# Editing a nanobody against a Mesorhizobium DUF982 protein

The target is a DUF982 domain-containing protein from Mesorhizobium, and the sequence used may cover only one domain. Its binding site is mainly helical, with a proline, a phenylalanine and several alanines among polar side chains. All structures and binding effects described here are computed, and none is measured.

Target sequence: MTDRKSFDSPVKLQVGGDKTLRTVKSVEGACEVLIDWPHARRGPFYQSAREVVEAAIAGTATPQQAREAFAALAAHAGVIVDE

Starting nanobody (VHH) sequence: QVQLVESGGGLVQAGGSLRLSCAASGNIRSFYFMGWYRQTPGSQRELVATILRLPGSGAGNTNYVDSVKGRFTISGDNAKNTVYLQMSSLKPEDTAVYYCNLFQWDSSRGRYANYWGQGTQVTVSS

The two are predicted to dock like this:
Amino acid sequence: MTDRKSFDSPVKLQVGGDKTLRTVKSVEGACEVLIDWPHARRGPFYQSAREVVEAAIAGTATPQQAREAFAALAAHAGVIVDE
Amino acid sequence: QVQLVESGGGLVQAGGSLRLSCAASGNIRSFYFMGWYRQTPGSQRELVATILRLPGSGAGNTNYVDSVKGRFTISGDNAKNTVYLQMSSLKPEDTAVYYCNLFQWDSSRGRYANYWGQGTQVTVSS
Repeated sequence: MTDRKSFDSPVKLQVGGDKTLRTVKSVEGACEVLIDWPHARRGPFYQSAREVVEAAIAGTATPQQAREAFAALAAHAGVIVDE
Repeated sequence: QVQLVESGGGLVQAGGSLRLSCAASGNIRSFYFMGWYRQTPGSQRELVATILRLPGSGAGNTNYVDSVKGRFTISGDNAKNTVYLQMSSLKPEDTAVYYCNLFQWDSSRGRYANYWGQGTQVTVSS
């Protein structure tokens, strides 16, 4: 199951107060980050990304669509790490 | 370059309706967020509604802040890179400058970029 939900390129972001680097390679990995997303920062952009990630789990969106929505959320939140 | 052109603002009585339009032109990607923000004097610009465009059908979505849910509807015409904000049941507290926003990947800089329109005034009188 996890191989079919892999991203074509990883999303790197800094999480937590110590800004630990997280490399997210899959829809499941994105879901794990979203579960821990701060409640105070769950506005419309978060909701949009979560819906696409959930659609990818359900097979109604592609892993690459989920990757793009997740990366955009991370960038919008200012936590994405550029390569 | 990306350019955003808003229209449709104006003066309306409480309980009334307005429809805002925003046309995007230039280097528009197949994946982007578009949306509407609003700002009153002395406050930060606040997100009102978003619409997500994904390549392919069936996976895009819309989302709203709680204060406008059930009253505002964002929609889009992907062929024209245009989004609309249908505002109904308007209240005096909706008075603001409304700005169109586009948020998409900029591959030349390796980062996401925001683009903004010039803003359109919406005034709701009691």

Numbering runs sequentially along each chain and follows no antibody scheme. Each round edits the current lead, initially the starting nanobody, and is compared with it.

## 1. Position 110

The edit is G to N at position 110 in CDR3, where the glycine only grazes target D82. Carrying it, the binder is predicted to attach about as firmly as before, and the edit is not kept. N110 finds no lasting partner, and binder N61 loses its hydrogen bond to target S48. A small polar group seems to add little at this edge.

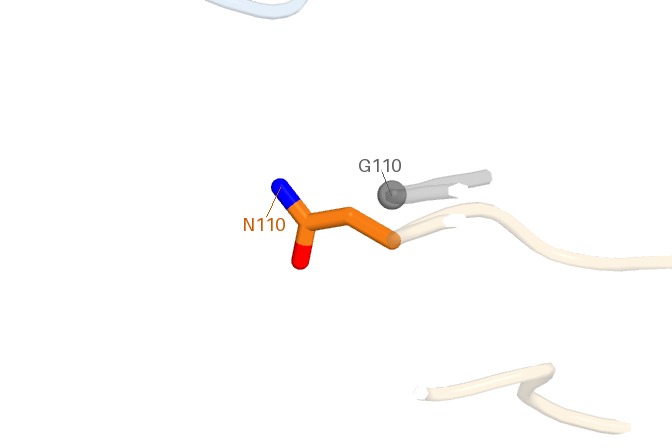
G to N at position 110, with the old side chain gray and the new one orange; target residues, blue in these close-ups, are too distant to appear. In every panel, a dashed line is a polar contact in that particular model; some don't hold up in repeat predictions, and the text doesn't count them.

## 2. Positions 50, 57 and 110

The edits are T to I at position 50 and S to L at 57, both in CDR2, and G to R at 110. T50 rests on target P44, S57 has no steady contact, and G110 grazes target D82. Predicted binding is improved, and this design becomes the current lead.

I50 reaches target F45 as well as P44, while L57 brushes target V52 and Q65, and R110 brushes target E83. Replacing a hydroxyl with hydrocarbon plausibly suits the nonpolar rings of P44 and F45, although no edit is tested alone.

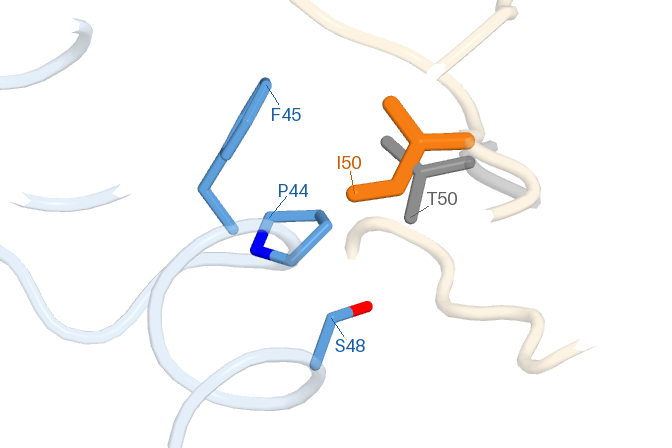
T to I at position 50, with target P44, F45 and S48.

## 3. Position 33

The edit is F to I at position 33 in CDR1, whose ring lies against target F45, S48 and A72. With it, modelled binding comes out stronger, and I33 joins the current lead.

I33 retains only F45, but binder L52 now settles against target S48 and A69, while binder Y112 loses target A72. The smaller side chain probably lets its neighbor fit more closely, so a residue can help even as its own contacts shrink.

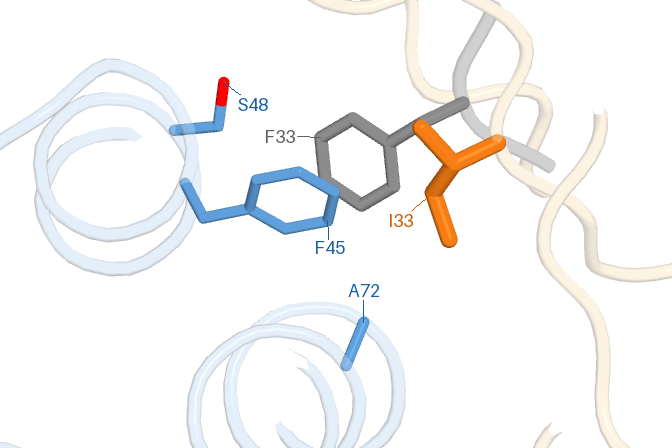
F to I at position 33, with target F45, S48 and A72.

## 4. Positions 31, 52 and 103

The edits are F to Y at position 31, L to N at 52 and F to Y at 103. On the target, F31 touches E68, L52 touches S48 and A69, and F103 lies against F45, A72, A75 and H76. The predicted hold is much looser, and the edits are discarded.

Y31 adds target A69. N52 trades its packing for a hydrogen bond to target S48, and Y103 bonds to the backbone of target H76 but leaves A75. Binder N61 and N63 also lose contacts with target S48. The new bonds may not repay the cost of burying polar groups.

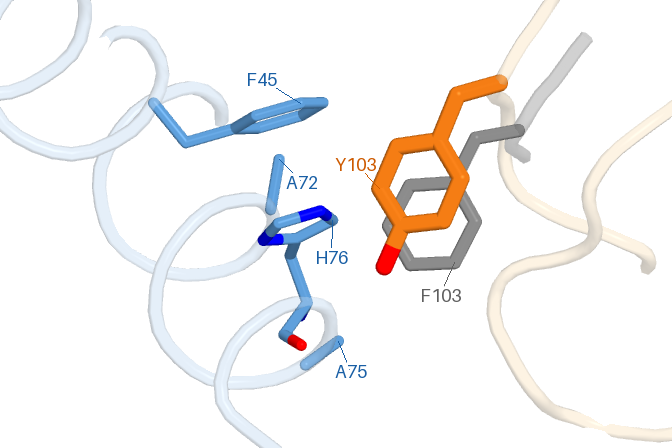
F to Y at position 103, with target F45, A72, A75 and H76.

## 5. Positions 31, 55 and 103

The edits are F to H at position 31, P to D at 55 and F to A at 103. F31 touches target E68, the P55 backbone hydrogen-bonds to target Q65, and F103 covers the patch around target F45 and H76. Carrying these, the binder is expected to attach far less firmly, so the current lead stands.

H31 only skims E68, and neither D55 nor A103 keeps a steady contact. Alanine is probably too short to cover the patch, though all three edits weaken contacts.

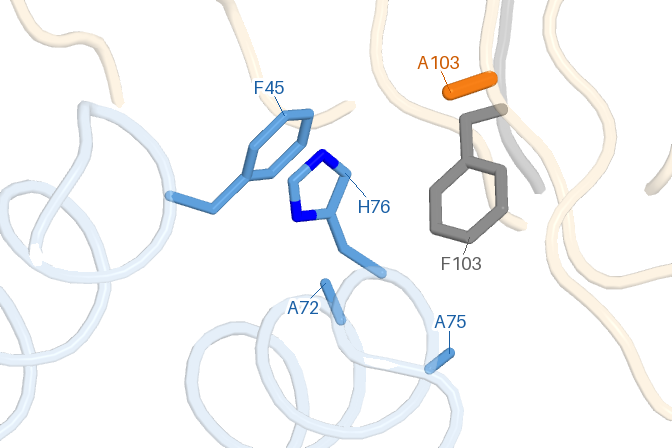
F to A at position 103, with target F45, A72, A75 and H76.

## 6. Position 112

The edit is Y to F at position 112 in CDR3, where the tyrosine rests on target A71, A75 and I80. Computed binding is essentially preserved, and the current lead keeps Y112. F112 covers target A71, A72 and A75. The hydroxyl appears dispensable, with the ring supplying a broad face for these small methyl side chains.

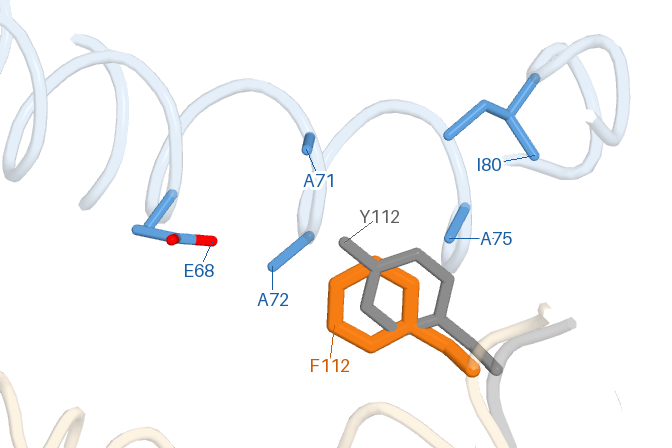
Y to F at position 112, with target E68, A71, A72, A75 and I80.

## 7. Positions 56, 57 and 103

The edits are G to T at position 56, L to R at 57 and F to E at 103. G56 grazes target Q65, L57 grazes target V52 and Q65, and F103 sits on the patch around target F45. With them, predicted binding comes out far weaker, and none is kept.

The complex has no reliable modelled arrangement, so new contacts cannot be assigned. Burying a carboxylate on a largely nonpolar patch is one likely cost, but the CDR2 edits may contribute.

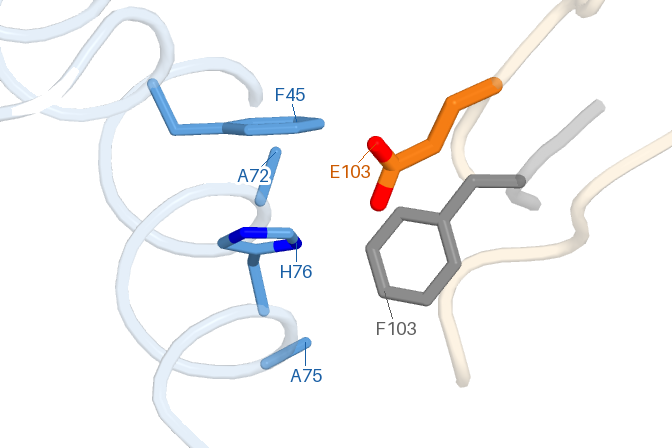
F to E at position 103, with target F45, A72, A75 and H76.

## 8. Positions 31, 50 and 105

The edits are F to V at position 31, I to T at 50 and W to Y at 105. F31 touches target E68, I50 touches target P44 and F45, and W105 has no steady partner. The computed hold is much looser, and the current lead is unchanged.

The new residues keep the same partners, but binder L52 loses target S48 and binder Y112 loses target A71. Smaller side chains at 31 and 50 may pack less snugly, though the contacts do not fully explain so large a drop.

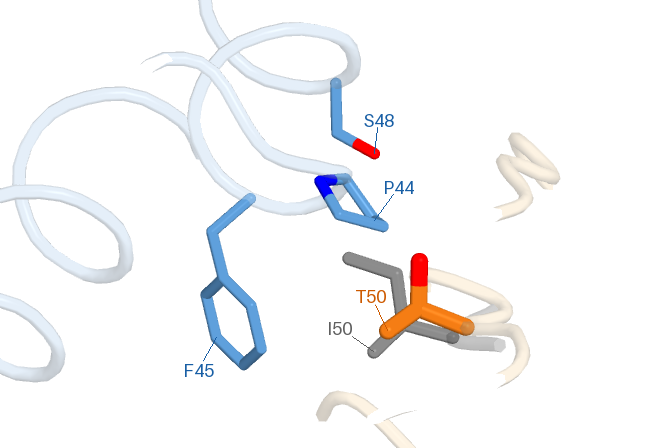
I to T at position 50, with target P44, F45 and S48.

## 9. Positions 50, 54 and 112

The edits are I to Y at position 50, L to V at 54 and Y to S at 112. On the target, I50 meets P44 and F45, L54 meets Q65 and E68, and Y112 meets A71, A75 and I80. Carrying these, the binder is predicted to attach far less firmly, and they are rejected.

No dependable binding geometry emerges. Tyrosine may crowd the space beside target P44, while valine and serine remove packing surface elsewhere.

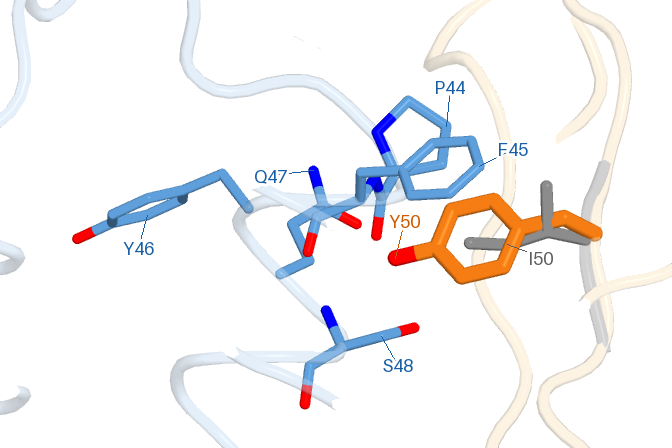
I to Y at position 50, laid onto the earlier design's pose, with target P44, F45, Y46, Q47 and S48.

## 10. Position 111

The edit is R to D at position 111, where the arginine lightly touches target D82. Predicted binding is about preserved, and the current lead retains R111. D111 has no steady contact, and binder Y112 gains target A72. Tolerance of a charge reversal suggests that R111 and target D82 form no important salt bridge.

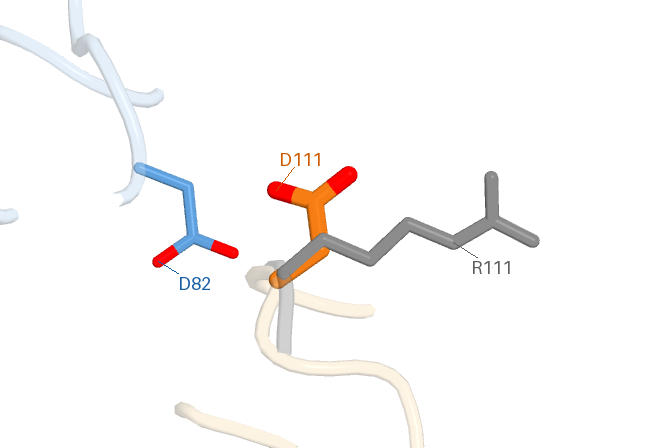
R to D at position 111, with target D82.

## 11. Positions 58, 105 and 113

The edits are G to D at position 58, W to Y at 105 and A to V at 113. None of the old residues contacts the target steadily. With them, modelled binding comes out stronger, and all three enter the current lead.

The new residues also lack steady contacts. Instead, binder R110 settles on target E83 and binder Y112 on target A72, while binder L54 leaves target E68. An indirect effect on loop shape is plausible, but the contacts do not identify the cause.

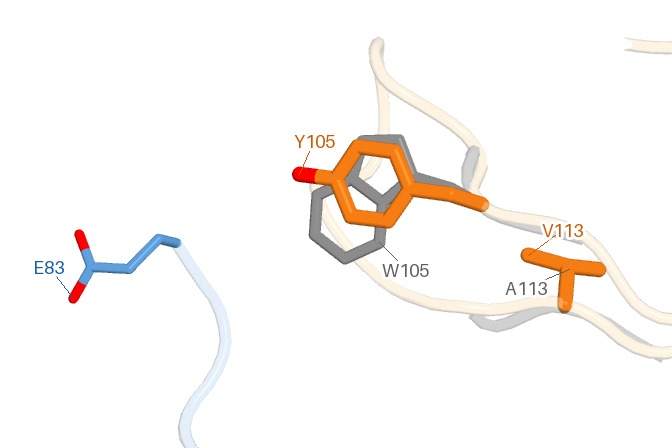
W to Y at position 105 and A to V at 113, with target E83.

## 12. Positions 50, 52 and 105

The edits are I to A at position 50, L to F at 52 and Y to D at 105. I50 touches target P44 and F45, L52 touches target S48 and A69, and Y105 has no steady partner. The expected hold is looser, and the edits are dropped.

A50 loses P44, F52 adds F45, and D105 remains unengaged. Binder Y37 gains a hydrogen bond to target H76, but binder N61 loses its bonds to target S48 and E51, and binder R109 approaches the like-charged target R67. Redistributing bulk between 50 and 52 may disturb the neighboring polar contacts.

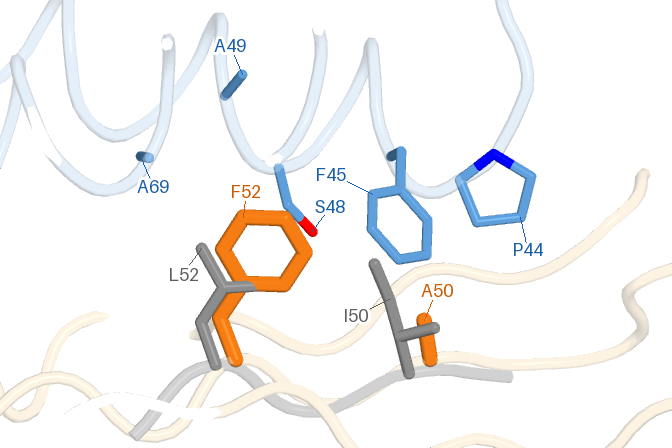
L to F at position 52 and I to A at 50, with target P44, F45, S48, A49 and A69.

## 13. Positions 31, 57 and 112

The edits are F to Y at position 31, L to N at 57 and Y to V at 112. On the target, F31 meets E68 and A72, L57 skims Q65, and Y112 spans A71, A72 and A75. Carrying these, the binder is predicted to attach far less firmly, so the current lead stays.

Y31 keeps only E68, N57 disengages, and V112 reaches only A75. Binder Y105 moves onto target A75 and I80, but binder I33 also leaves target A72. Uncovering the alanine surface is a likely cost.

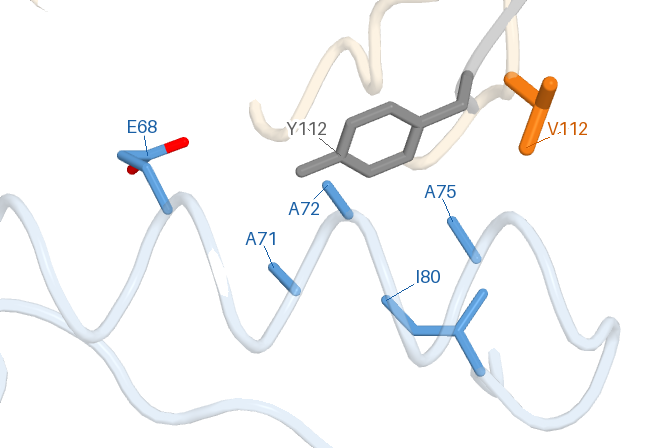
Y to V at position 112, with target E68, A71, A72, A75 and I80.

## 14. Positions 50, 55 and 110

The edits are I to E at position 50, P to V at 55 and R to H at 110. I50 lies on target P44 and F45, the P55 backbone bonds to target Q65, and R110 rests on target E83. Computed binding is severely impaired, and none is adopted.

The binder's placement is too uncertain to read contacts. A charge against P44 and F45 is probably unfavorable, and losing proline may loosen CDR2.

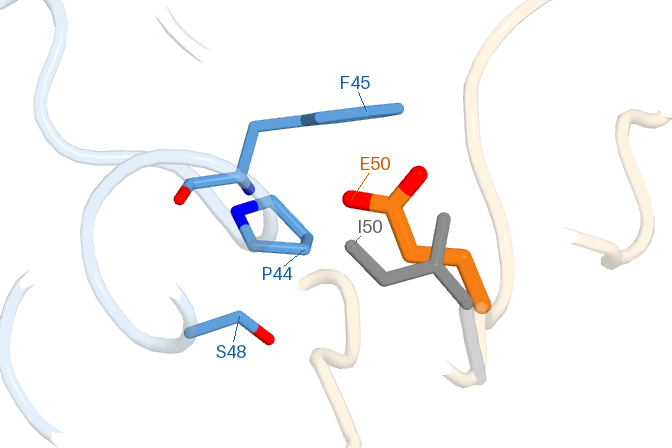
I to E at position 50, laid onto the earlier design's pose, with target P44, F45 and S48.

## 15. Positions 31, 55 and 103

The edits are F to P at position 31, P to S at 55 and F to Y at 103. On the target, F31 touches E68 and A72, P55 bonds to Q65, and F103 touches F45, A75 and H76. With them, predicted binding comes out weaker, and the current lead is retained.

S55 keeps the Q65 bond and adds hydrogen bonding to target E68, while Y103 bonds to the backbone of target A75. However, P31 loses A72 and binder Y112 loses target A71. As in round 4, added hydrogen bonds apparently fail to offset lost packing.

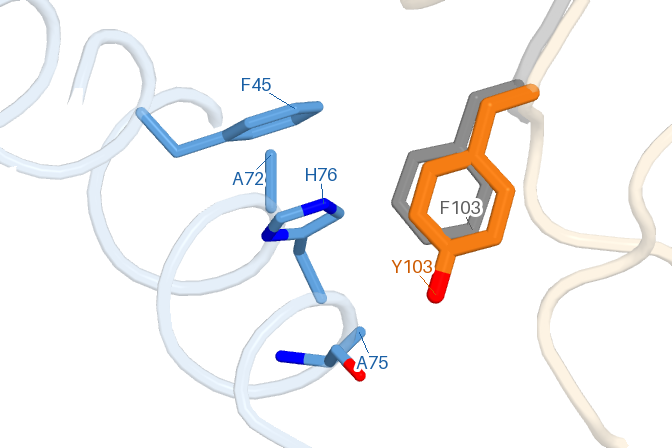
F to Y at position 103, with target F45, A72, A75 and H76.

## 16. Position 56

The edit is G to A at position 56, where the glycine grazes target Q65. The modelled hold is neither appreciably tighter nor looser, and G56 stays. A56 makes the same glancing contact, suggesting that a methyl group fits here but has little to pack against.

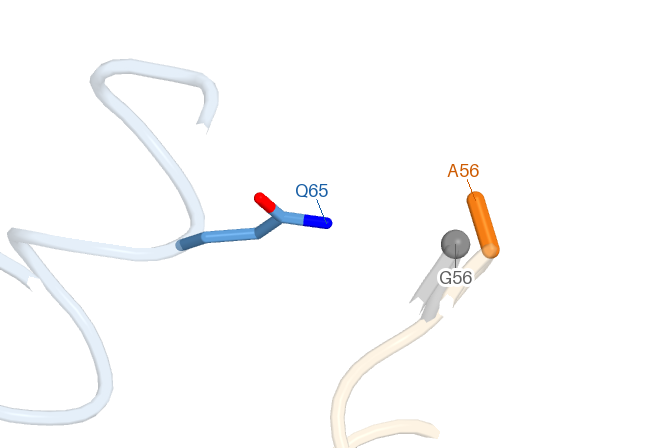
G to A at position 56, with target Q65.

## 17. Positions 57, 110 and 111

The edits are L to V at position 57, R to I at 110 and R to W at 111. On the target, L57 skims Q65, R110 rests on E83, and R111 skims D82. Carrying these, the binder is expected to attach less firmly, and they are not kept.

V57 packs against target V52 and Q65, and W111 against target I80 and D82, while I110 leaves E83. Binder Y37 and G60 gain hydrogen bonds, but binder I33, L52 and L54 lose target A72, A69 and V52, respectively. Peripheral gains may come at the expense of central packing, and removing arginines near an acidic loop may also cost.

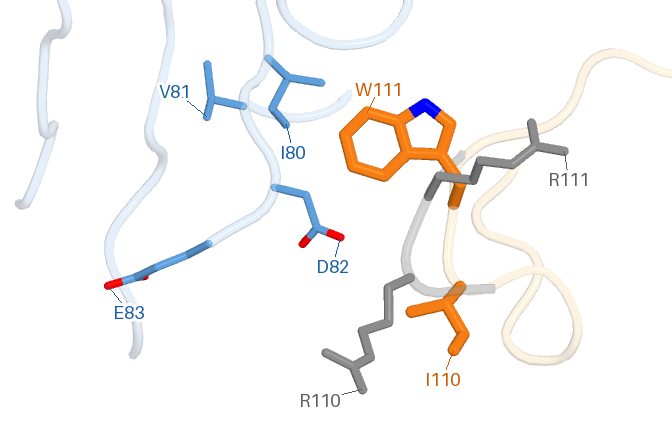
R to W at position 111 and R to I at 110, with target I80, V81, D82 and E83.

## 18. Positions 57, 103 and 112

The edits are L to T at position 57, F to L at 103 and Y to W at 112. On the target, L57 skims Q65, F103 touches F45, A75 and H76, and Y112 spans A71, A72 and A75. Predicted binding is roughly preserved, and the current lead stands.

T57 and W112 keep their predecessors' partners, whereas L103 retains only F45. A sizeable nonpolar group may suffice at 103, although the larger ring at 112 could be masking a loss.

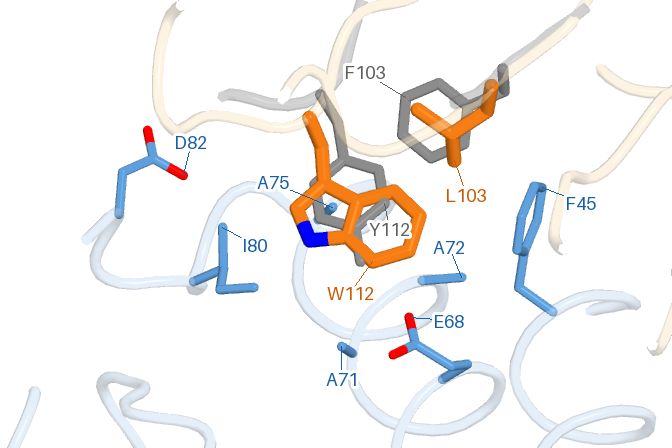
Y to W at position 112 and F to L at 103, with target F45, E68, A71, A72, A75, I80 and D82.

## The resulting design

The best design is that of round 11, which adds I33, I50, L57, D58, Y105, R110 and V113 to the starting nanobody. Its interface is modelled with confidence, and its predicted binding is far stronger than at the start.

Final sequence: QVQLVESGGGLVQAGGSLRLSCAASGNIRSFYIMGWYRQTPGSQRELVAIILRLPGLDAGNTNYVDSVKGRFTISGDNAKNTVYLQMSSLKPEDTAVYYCNLFQYDSSRRRYVNYWGQGTQVTVSS

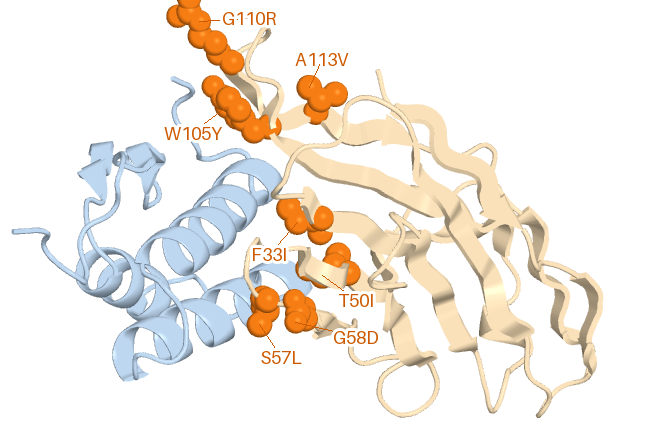
The whole final complex, with the target pale blue, the binder pale orange and side chains that differ from the start as orange spheres.

## What the target asks of a binder

The predictions favor well-fitted nonpolar cover of target P44, F45 and the alanines at 69, 71, 72 and 75. On the binder, that means medium aliphatic side chains at 33, 50, 52 and 54, phenylalanine at 31, phenylalanine or possibly leucine at 103, and an aromatic ring at 112. The favored design also keeps framework L47 and V65 on target P44, N61 and N63 hydrogen-bonded to target S48 and E51, and the P55 backbone bonded to target Q65. Binder positions 56, 110 and 111 tolerate the single edits tried.

The predictions disfavor charge at binder positions 50 and 103, small side chains at 50, 103 and 112, tyrosine at 50, and trading central packing for extra hydrogen bonds or edge contacts. These cautions come from combined edits, so the weight of each remains uncertain.